Mutating a helical minibinder against an Enterococcus PTS cellobiose transporter subunit IIB

The starting design was a 94-residue minibinder, modeled with its second and third helices against subunit IIB of a PTS cellobiose transporter from an unclassified Enterococcus.

Target sequence (possibly one domain of the protein): MEKVVFIDRSTLAGSLIKIFARNIQMLSEDQISVTVLTPERLASYRFSQEKIVLVDPLLSLTDPMIHQTIPPRIKRLSFPAKHYSGMNTEGILELIQQA

Starting design: GEEEIEKLAKKYSKKLKKAQKKFKVAAKIVLEDIKNKKIETMVANIKILLNTLAEAIEIAEKAPEEIGELVVEIMKSVGKLLDKIEKEIEKAFN

This is the structural model for those sequences.
């Protein structure tokens, strides 16, 4: 089981990021575990063996310091704009698998 | 030089404001569809909305540092409007 983290700017259950998280776990047949964090929860989160962090691009654009709160040893990226807006779960899964 | 930097800043300010306007128009249409319970129309218009969102994000990511405050302002506004749409969809389907 691979562990990944998504950083979400929204507390809504139906946010785009949470939809991606659910769909990734389903499409990977639970071989990928996704933890969704807000910036507040990220500040106290203890990273261990997470493979990658994917950040909401709207958050990356409005709070560029968010990437610095992630330990330097952990790979981090923003969701690509077209995957994010196109709801391209398969594209995000490929990105995670190739990390 | 300084002239090239100012031209680039002006170009991206214009592109970003235009992208914001397109997103706002698409968002209004989706909100109206939710209010009027036009589900099939809403799904089609959400696709259009998401395309305008992608365009706005891509422009914002390429924008020069000189307009960084404008980028933050516009993209916060975009995010708040997206949040409103997500809330309204949730209310309509609970």
């Amino acid at each position: 089981m691979e562990k990944v983290v998504f950083i979400d700017r929204s507390t809504l259950a139906g946010s785009l990021i949470k939809i991606f998280a659910r769909n990734i776990q389903m499409l990977s047949e639970d071989q990928i575990s996704v933890t969704v964090l807000t910036p507040e929860r990220l500040a106290s989160y203890r990273f261990s063996q997470e493979k990658i962090v994917l950040v909401d691009p709207l958050l990356s654009l409005t709070d560029p310091m968010i990437h610095q709160t992630i330990p330097p040893r952990i790979k981090r990226l923003s969701f690509p704009a077209k995957h994010y807006s196109g709801m391209n779960t398969e594209g995000i899964l490929e990105l995670i698998q190739q990390a | 030089g300084e002239e090239e930097i100012e031209k680039l800043a002006k170009k991206y300010s214009k592109k970003l404001k235009k992208a914001q306007k397109k997103f706002k128009v698409a968002a209004k249409i989706v909100l109206e569809d939710i209010k009027n319970k036009k589900i099939e129309t809403m799904v089609a218009n959400i696709k259009i909305l998401l395309n305008t969102l992608a365009e706005a994000i891509e422009i914002a990511e390429k924008a020069p540092e000189e307009i960084g405050e404008l980028v933050v302002e516009i993209m916060k506004s975009v995010g708040k409007l997206l949040d409103k749409i997500e809330k309204e969809i949730e209310k309509a389907f609970n």

On helix 2, the binder's L53 and I57 covered a hydrophobic patch formed by the target's P57, L58, A81 and Y84, while L50 and E58 touched target S85 and K82, respectively. Binder A60, E61 and M75 gathered around target L61. On helix 3, V72 and K76 rested against target T62, and target R9 was held by a hydrogen bond from the G79 backbone and a salt bridge from D83.

All structures and outcomes here were computed, and none was tested experimentally. Each mutant was built on and compared with the best design so far, called the reference. Target residues are labeled as such; all others are the binder's.

With A54W+D83S+E86F, the binder was predicted to bind much less readily. W54 reached target A81, K82 and S85, and F86 lay against target G14, S15 and L16. However, S83 offered target R9 only a hydrogen bond in place of the salt bridge, and E58 left target K82. The lost charge pair or the bulk at 54 may have outweighed the added contact.

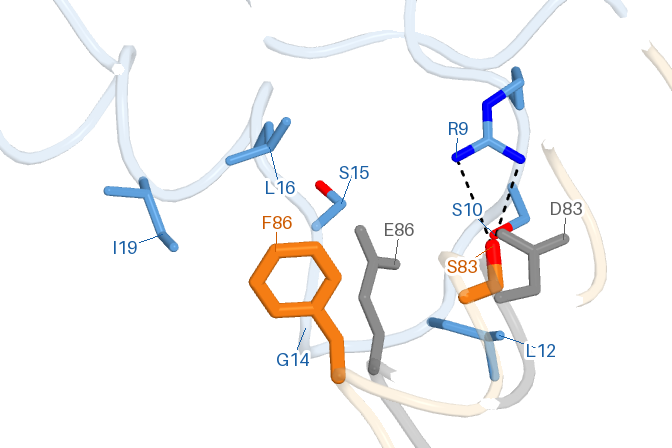
E86F and D83S near target R9, S10, L12, G14, S15 and L16, with old side chains in gray, new ones in orange and target residues in blue. Here and below, any dashes link polar atoms that lie close in one sampled model; the description keeps to bonds found in a majority of the models.

According to the prediction, I29K+E90D bound worse than the reference. Position 29, on helix 1, had no lasting target contact with either side chain, and D90 gave up only a faint touch on target L12. L53 also slipped off target L58, which neither mutation directly explained.

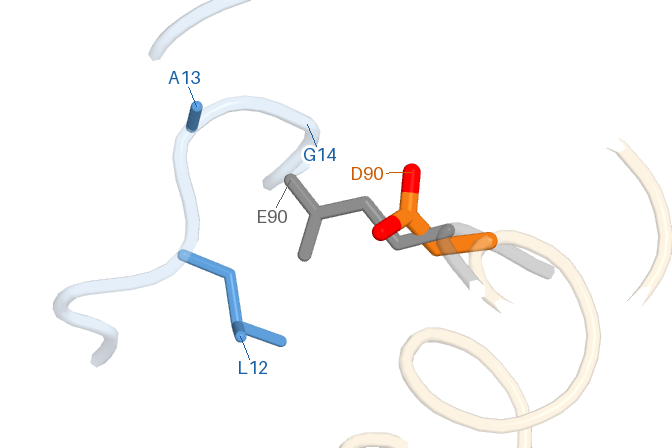
E90D beside target L12, A13 and G14.

Following D83E, the modeled complex showed impaired binding. Glutamate kept the charge but only brushed target R9, S10 and L12, and the salt bridge disappeared, as did the contact of E58 with target K82. One extra methylene probably put the carboxylate out of register with the arginine.

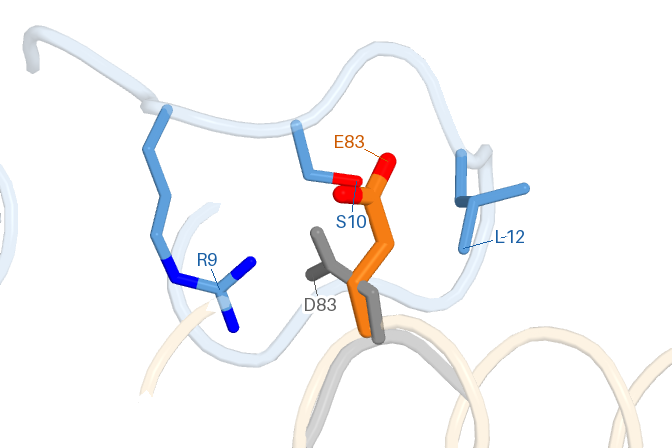
D83E with target R9, S10 and L12.

On this prediction, L53Y+E90T made binding stronger, and the mutant became the reference. Y53 kept the leucine's contacts with target L58 and Y84 and extended to target L16, while T90 stayed clear of the target. Elsewhere, L50 met target M87, and hydrogen bonds formed from N51 to target S85 and from E86 to the backbone of target L16, although V72 left target T62. The ring's wider reach may have helped, but it was not tested alone.

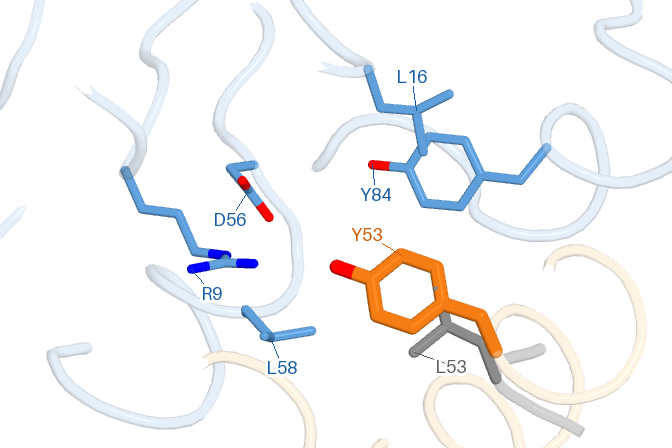
L53Y among target R9, L16, D56, L58 and Y84.

When Y53L+V71I+E86Q was modeled, the complex was stabilized, and this mutant took over as the reference, retaining T90. The restored leucine held only target Y84, and Q86 lost the glutamate's hydrogen bond to target L16. In exchange, I71 settled against target L61, which valine had only grazed, V72 regained target T62, and E58 met target A81. Better hydrophobic cover around target L61 was a plausible benefit, though no single mutation could be credited.

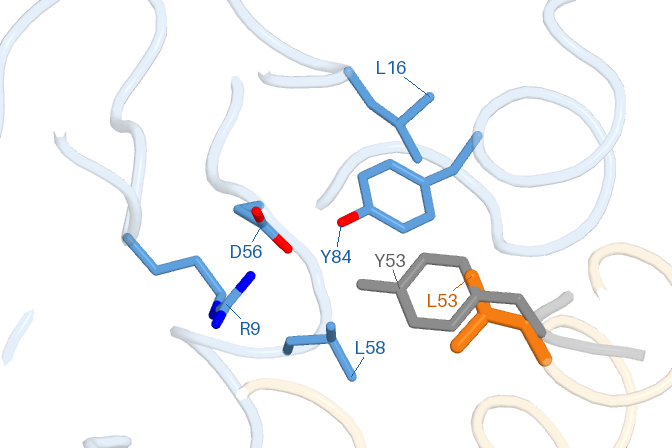
Y53L among target R9, L16, D56, L58 and Y84.

Relative to the reference, E58V+K80H+D83V was expected to bind far worse. V83 could not form the salt bridge to target R9 and kept little of the aspartate's contact with target L12. V58 largely withdrew from target A81 and K82, H80 lost a faint touch on target R9, and I71 left target L61. Losing the acid at 83 was again a likely contributor.

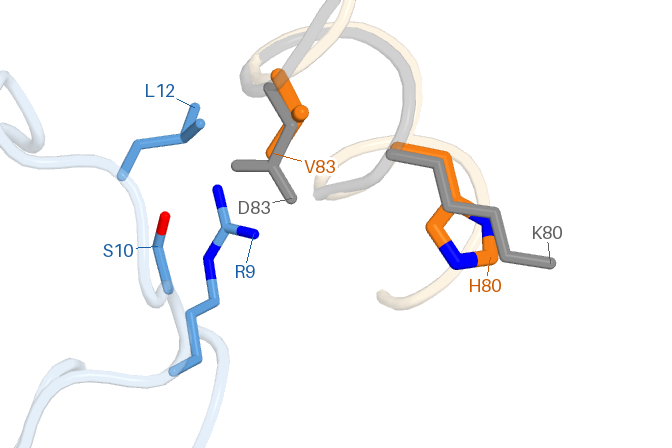
D83V and K80H near target R9, S10 and L12.

Carrying E58L+A60M, the binder was predicted to engage the target much less readily. E58 had lain against target A81 and K82, and A60 against target L61, but the mutant could not be placed reliably, so its contacts were unknown. Methionine may have been too large for the alanine's place.

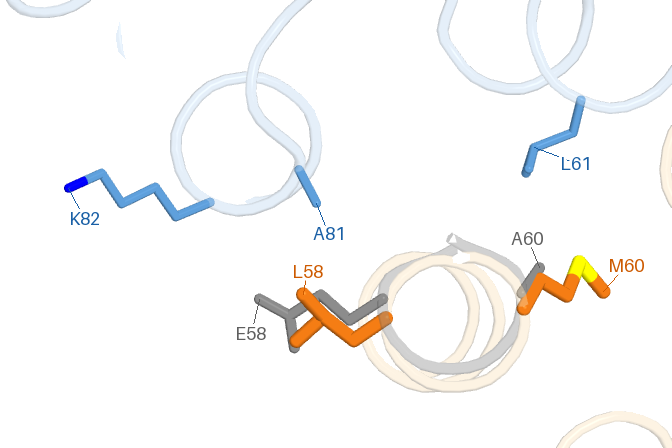
E58L and A60M with target L61, A81 and K82.

The A54G variant was predicted to bind better and became the reference. Glycine, like alanine, only skimmed target A81 and S85, but L50 now reached target M87 and L53 regained target L58. Although glycine usually costs helix stability, removing the methyl group may have let helix 2 sit closer, a reading consistent with the earlier mutant containing W54.

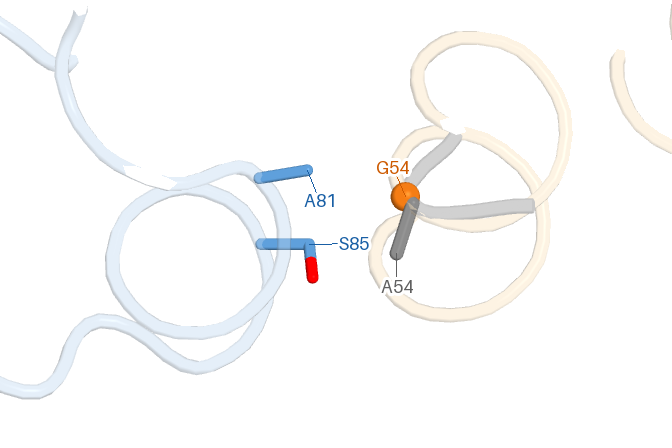
A54G facing target A81 and S85.

After E61I, predicted binding was impaired, and the reference remained the design with G54, I71, Q86 and T90. Glutamate had rested against target L61, whereas isoleucine scarcely reached it. The branched side chain may have fitted this spot less well than the flexible glutamate, despite being more hydrophobic.

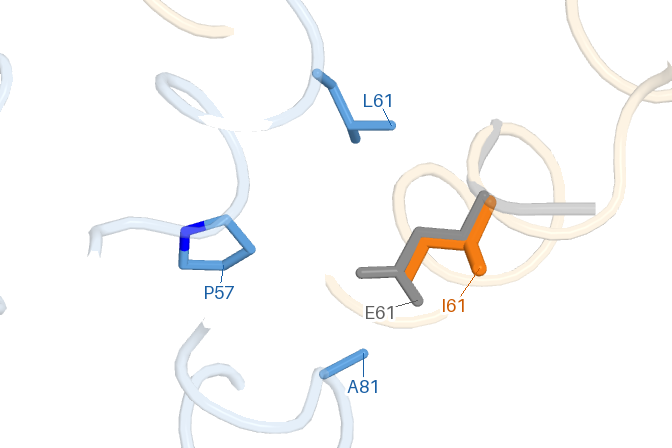
E61I near target P57, L61 and A81.

G79Y weakened binding in the prediction. Where glycine had hydrogen-bonded to target R9 through its backbone, tyrosine also made a hydrogen bond and added contact with target R9, L58 and T62. But D83 lost its salt bridge, and L50 left target S85. The ring probably crowded the space the arginine needed to pair with D83.

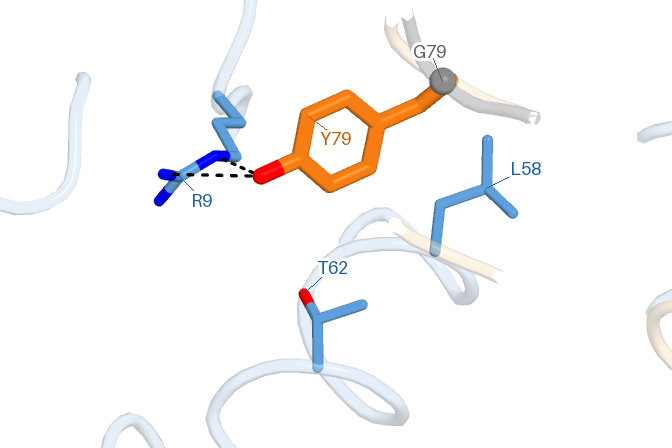
G79Y with target R9, L58 and T62.

When V78T+L82F was modeled, the complex was essentially unaffected, and the mutations were not kept. T78 lost a marginal contact with target L58, while F82 firmed up a light touch on target L16. Q86 gained a hydrogen bond to the backbone of target L16 and T90 met target L12, but L53, V72 and D83 lost target Y84, T62 and L12, respectively. Gains and losses apparently canceled.

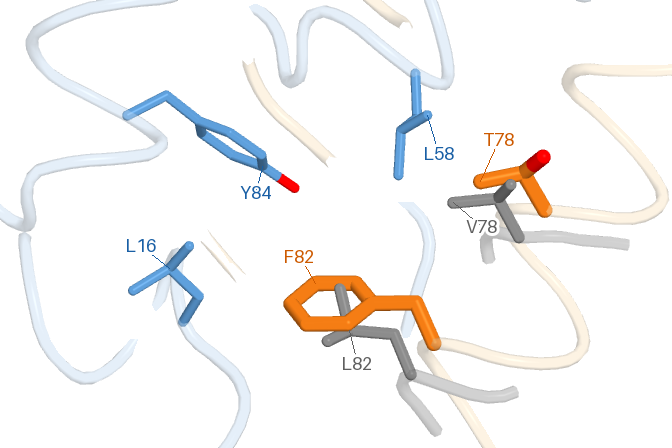
L82F and V78T near target L16, L58 and Y84.

Compared with the reference, E58D+E61Y was expected to bind far worse. Y61 spread from target L61 onto target P57, S78 and A81 and hydrogen-bonded to the backbone of target F79. The shorter D58 hardly reached target A81, however, and L50 and L53 lost target M87 and L58. The ring may have gained its contacts by shifting the rest of helix 2.

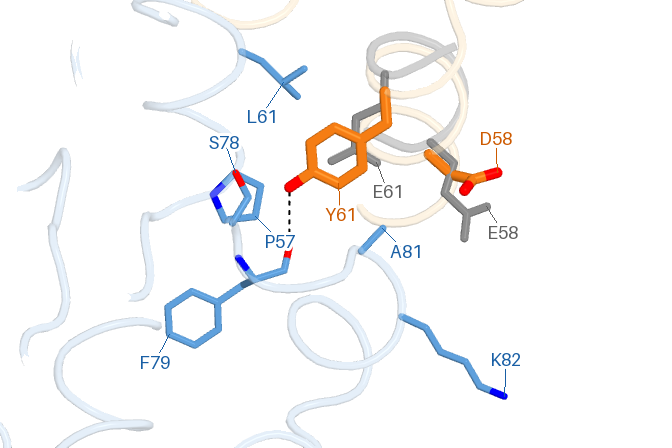
E61Y and E58D with target P57, L61, S78, F79, A81 and K82.

With A60D, the binder was predicted to bind much less readily. Aspartate still touched target L61, as alanine had, but neighboring E61 no longer did. Pressing a carboxylate against a leucine likely cost hydration without supplying a polar partner.

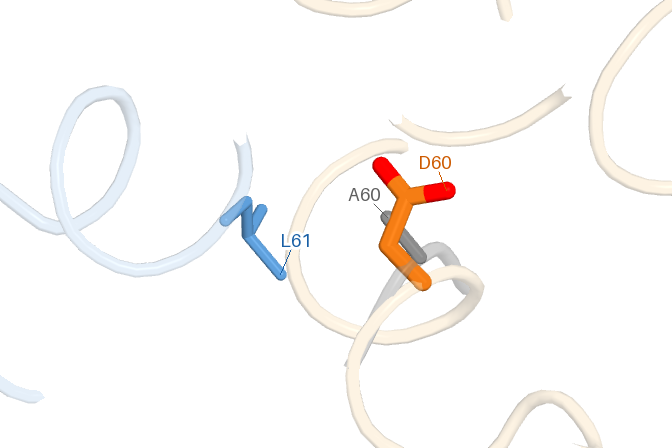
A60D against target L61.

According to the prediction, L53A+E61F+I71A bound far worse than the reference. A53 lost target L58 and Y84, and A71 lost its slight contact with target L61. F61 added target P57 and S60, while I57 met target L61 and V78 met target L58. These additions probably could not make up for shortening two hydrophobic side chains.

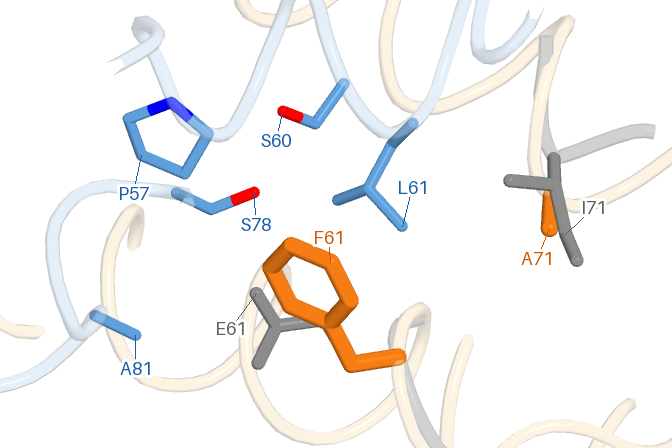
E61F and I71A with target P57, S60, L61, S78 and A81.

Following I57M+I71F, modeled binding was severely impaired, and no dependable bound arrangement emerged. I57 had spanned target P57, L58, A81 and Y84, with I71 at the edge of target L61. Either reshaping that central contact or adding a bulky ring could have spoiled the fit.

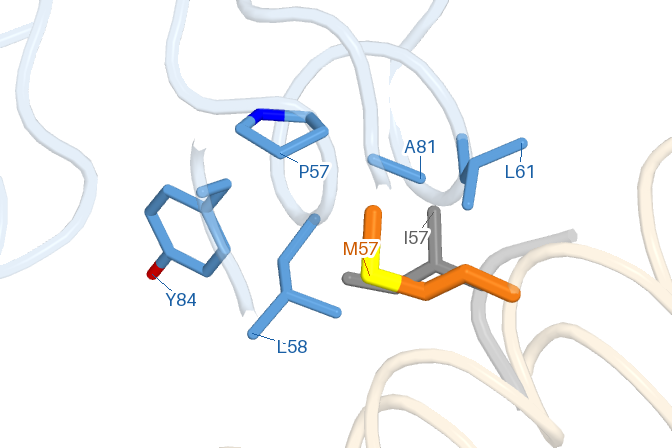
I57M among target P57, L58, L61, A81 and Y84.

On this prediction, L50M+E61P made binding weaker. M50 kept target S85 but lost target M87, while P61 still touched target L61 and V78 gained target L58. The contacts changed little, so proline's tendency to disturb a helix may also have mattered.

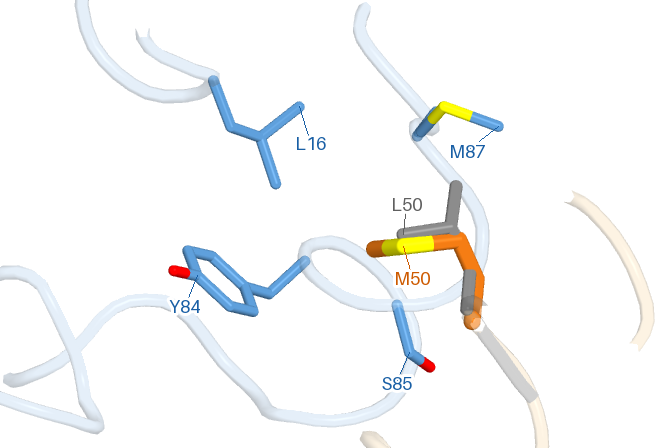
L50M near target L16, Y84, S85 and M87.

When K62E was modeled, the complex was about as stable as before, and the mutation was not adopted. Neither side chain at this helix 2 position made lasting contact with the target, which likely explained why reversing the charge mattered so little.

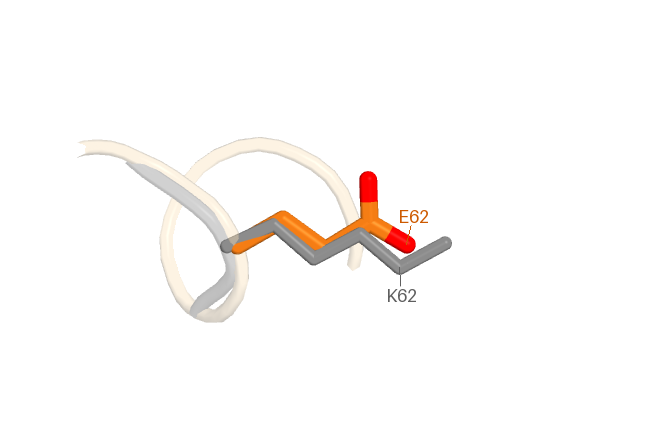
K62E, with no target residue close enough to be drawn.

Relative to the reference, E61I+M75Q+L82Y was expected to bind far worse. E61 and M75 had both lain against target L61, and L82 had brushed target L16, L58 and Y84, but the mutant's placement was too uncertain to read new contacts. E61I had already been unfavorable alone, and polar groups at 75 and 82 may have suited these hydrophobic surroundings poorly.

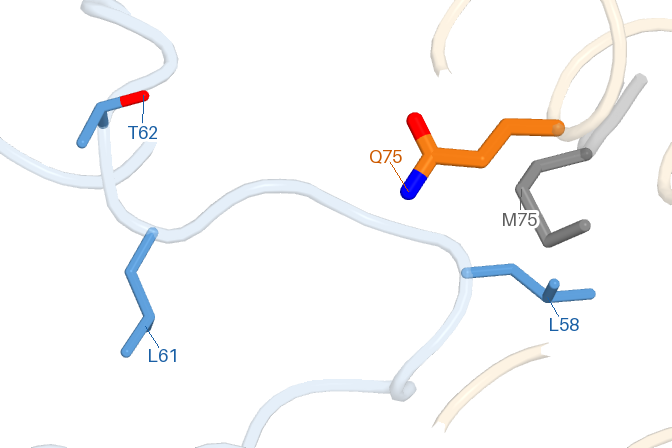
M75Q near target L58, L61 and T62.

The best design overall was therefore A54G+V71I+E86Q+E90T, predicted to bind far better than the start and with a confidently modeled interface. It kept nearly all the original contacts, with E58 now against target A81 rather than K82. L50 additionally reached target M87, D83, Q86 and K87 rested on target L12, and Q86 also touched target G14.

Final design: GEEEIEKLAKKYSKKLKKAQKKFKVAAKIVLEDIKNKKIETMVANIKILLNTLGEAIEIAEKAPEEIGELIVEIMKSVGKLLDKIQKEITKAFN

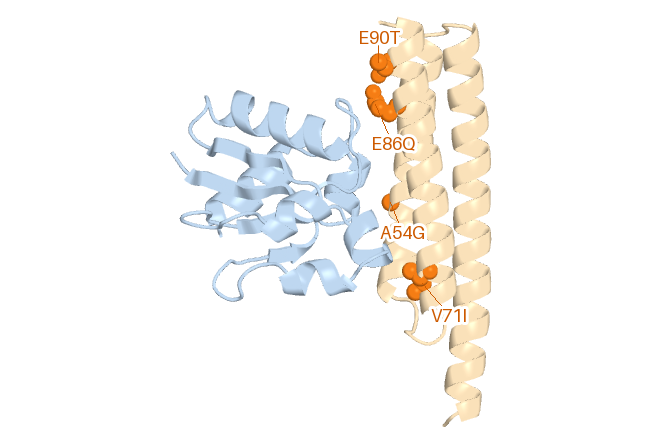
The final complex, with the target in pale blue, the binder in pale orange and the side chains that differ from the start as orange spheres.

For this target, the predictions favored aliphatic side chains at 50, 53 and 57 over the surface formed by target P57, L58, A81, Y84, S85 and M87, with glycine at 54 apparently letting them sit close. Tyrosine at 53 was also accommodated. Around target L61 and T62, they favored a small nonpolar residue at 60, glutamate at 61 and hydrophobic residues at 71, 72 and 75. Target R9 was best served by aspartate at 83, where even glutamate fell short, with glycine at 79 leaving it room.

The predictions argued against a charge at 60, a ring at 79 and isoleucine at 61. Mutants that replaced E58 or I57, or put an aromatic residue at 54 or 61, also fared poorly, though always alongside other mutations. Large side chains often added contacts while predicted binding fell, so the models favored preserving the close fit of both helices and the salt bridge over simply covering more of the target.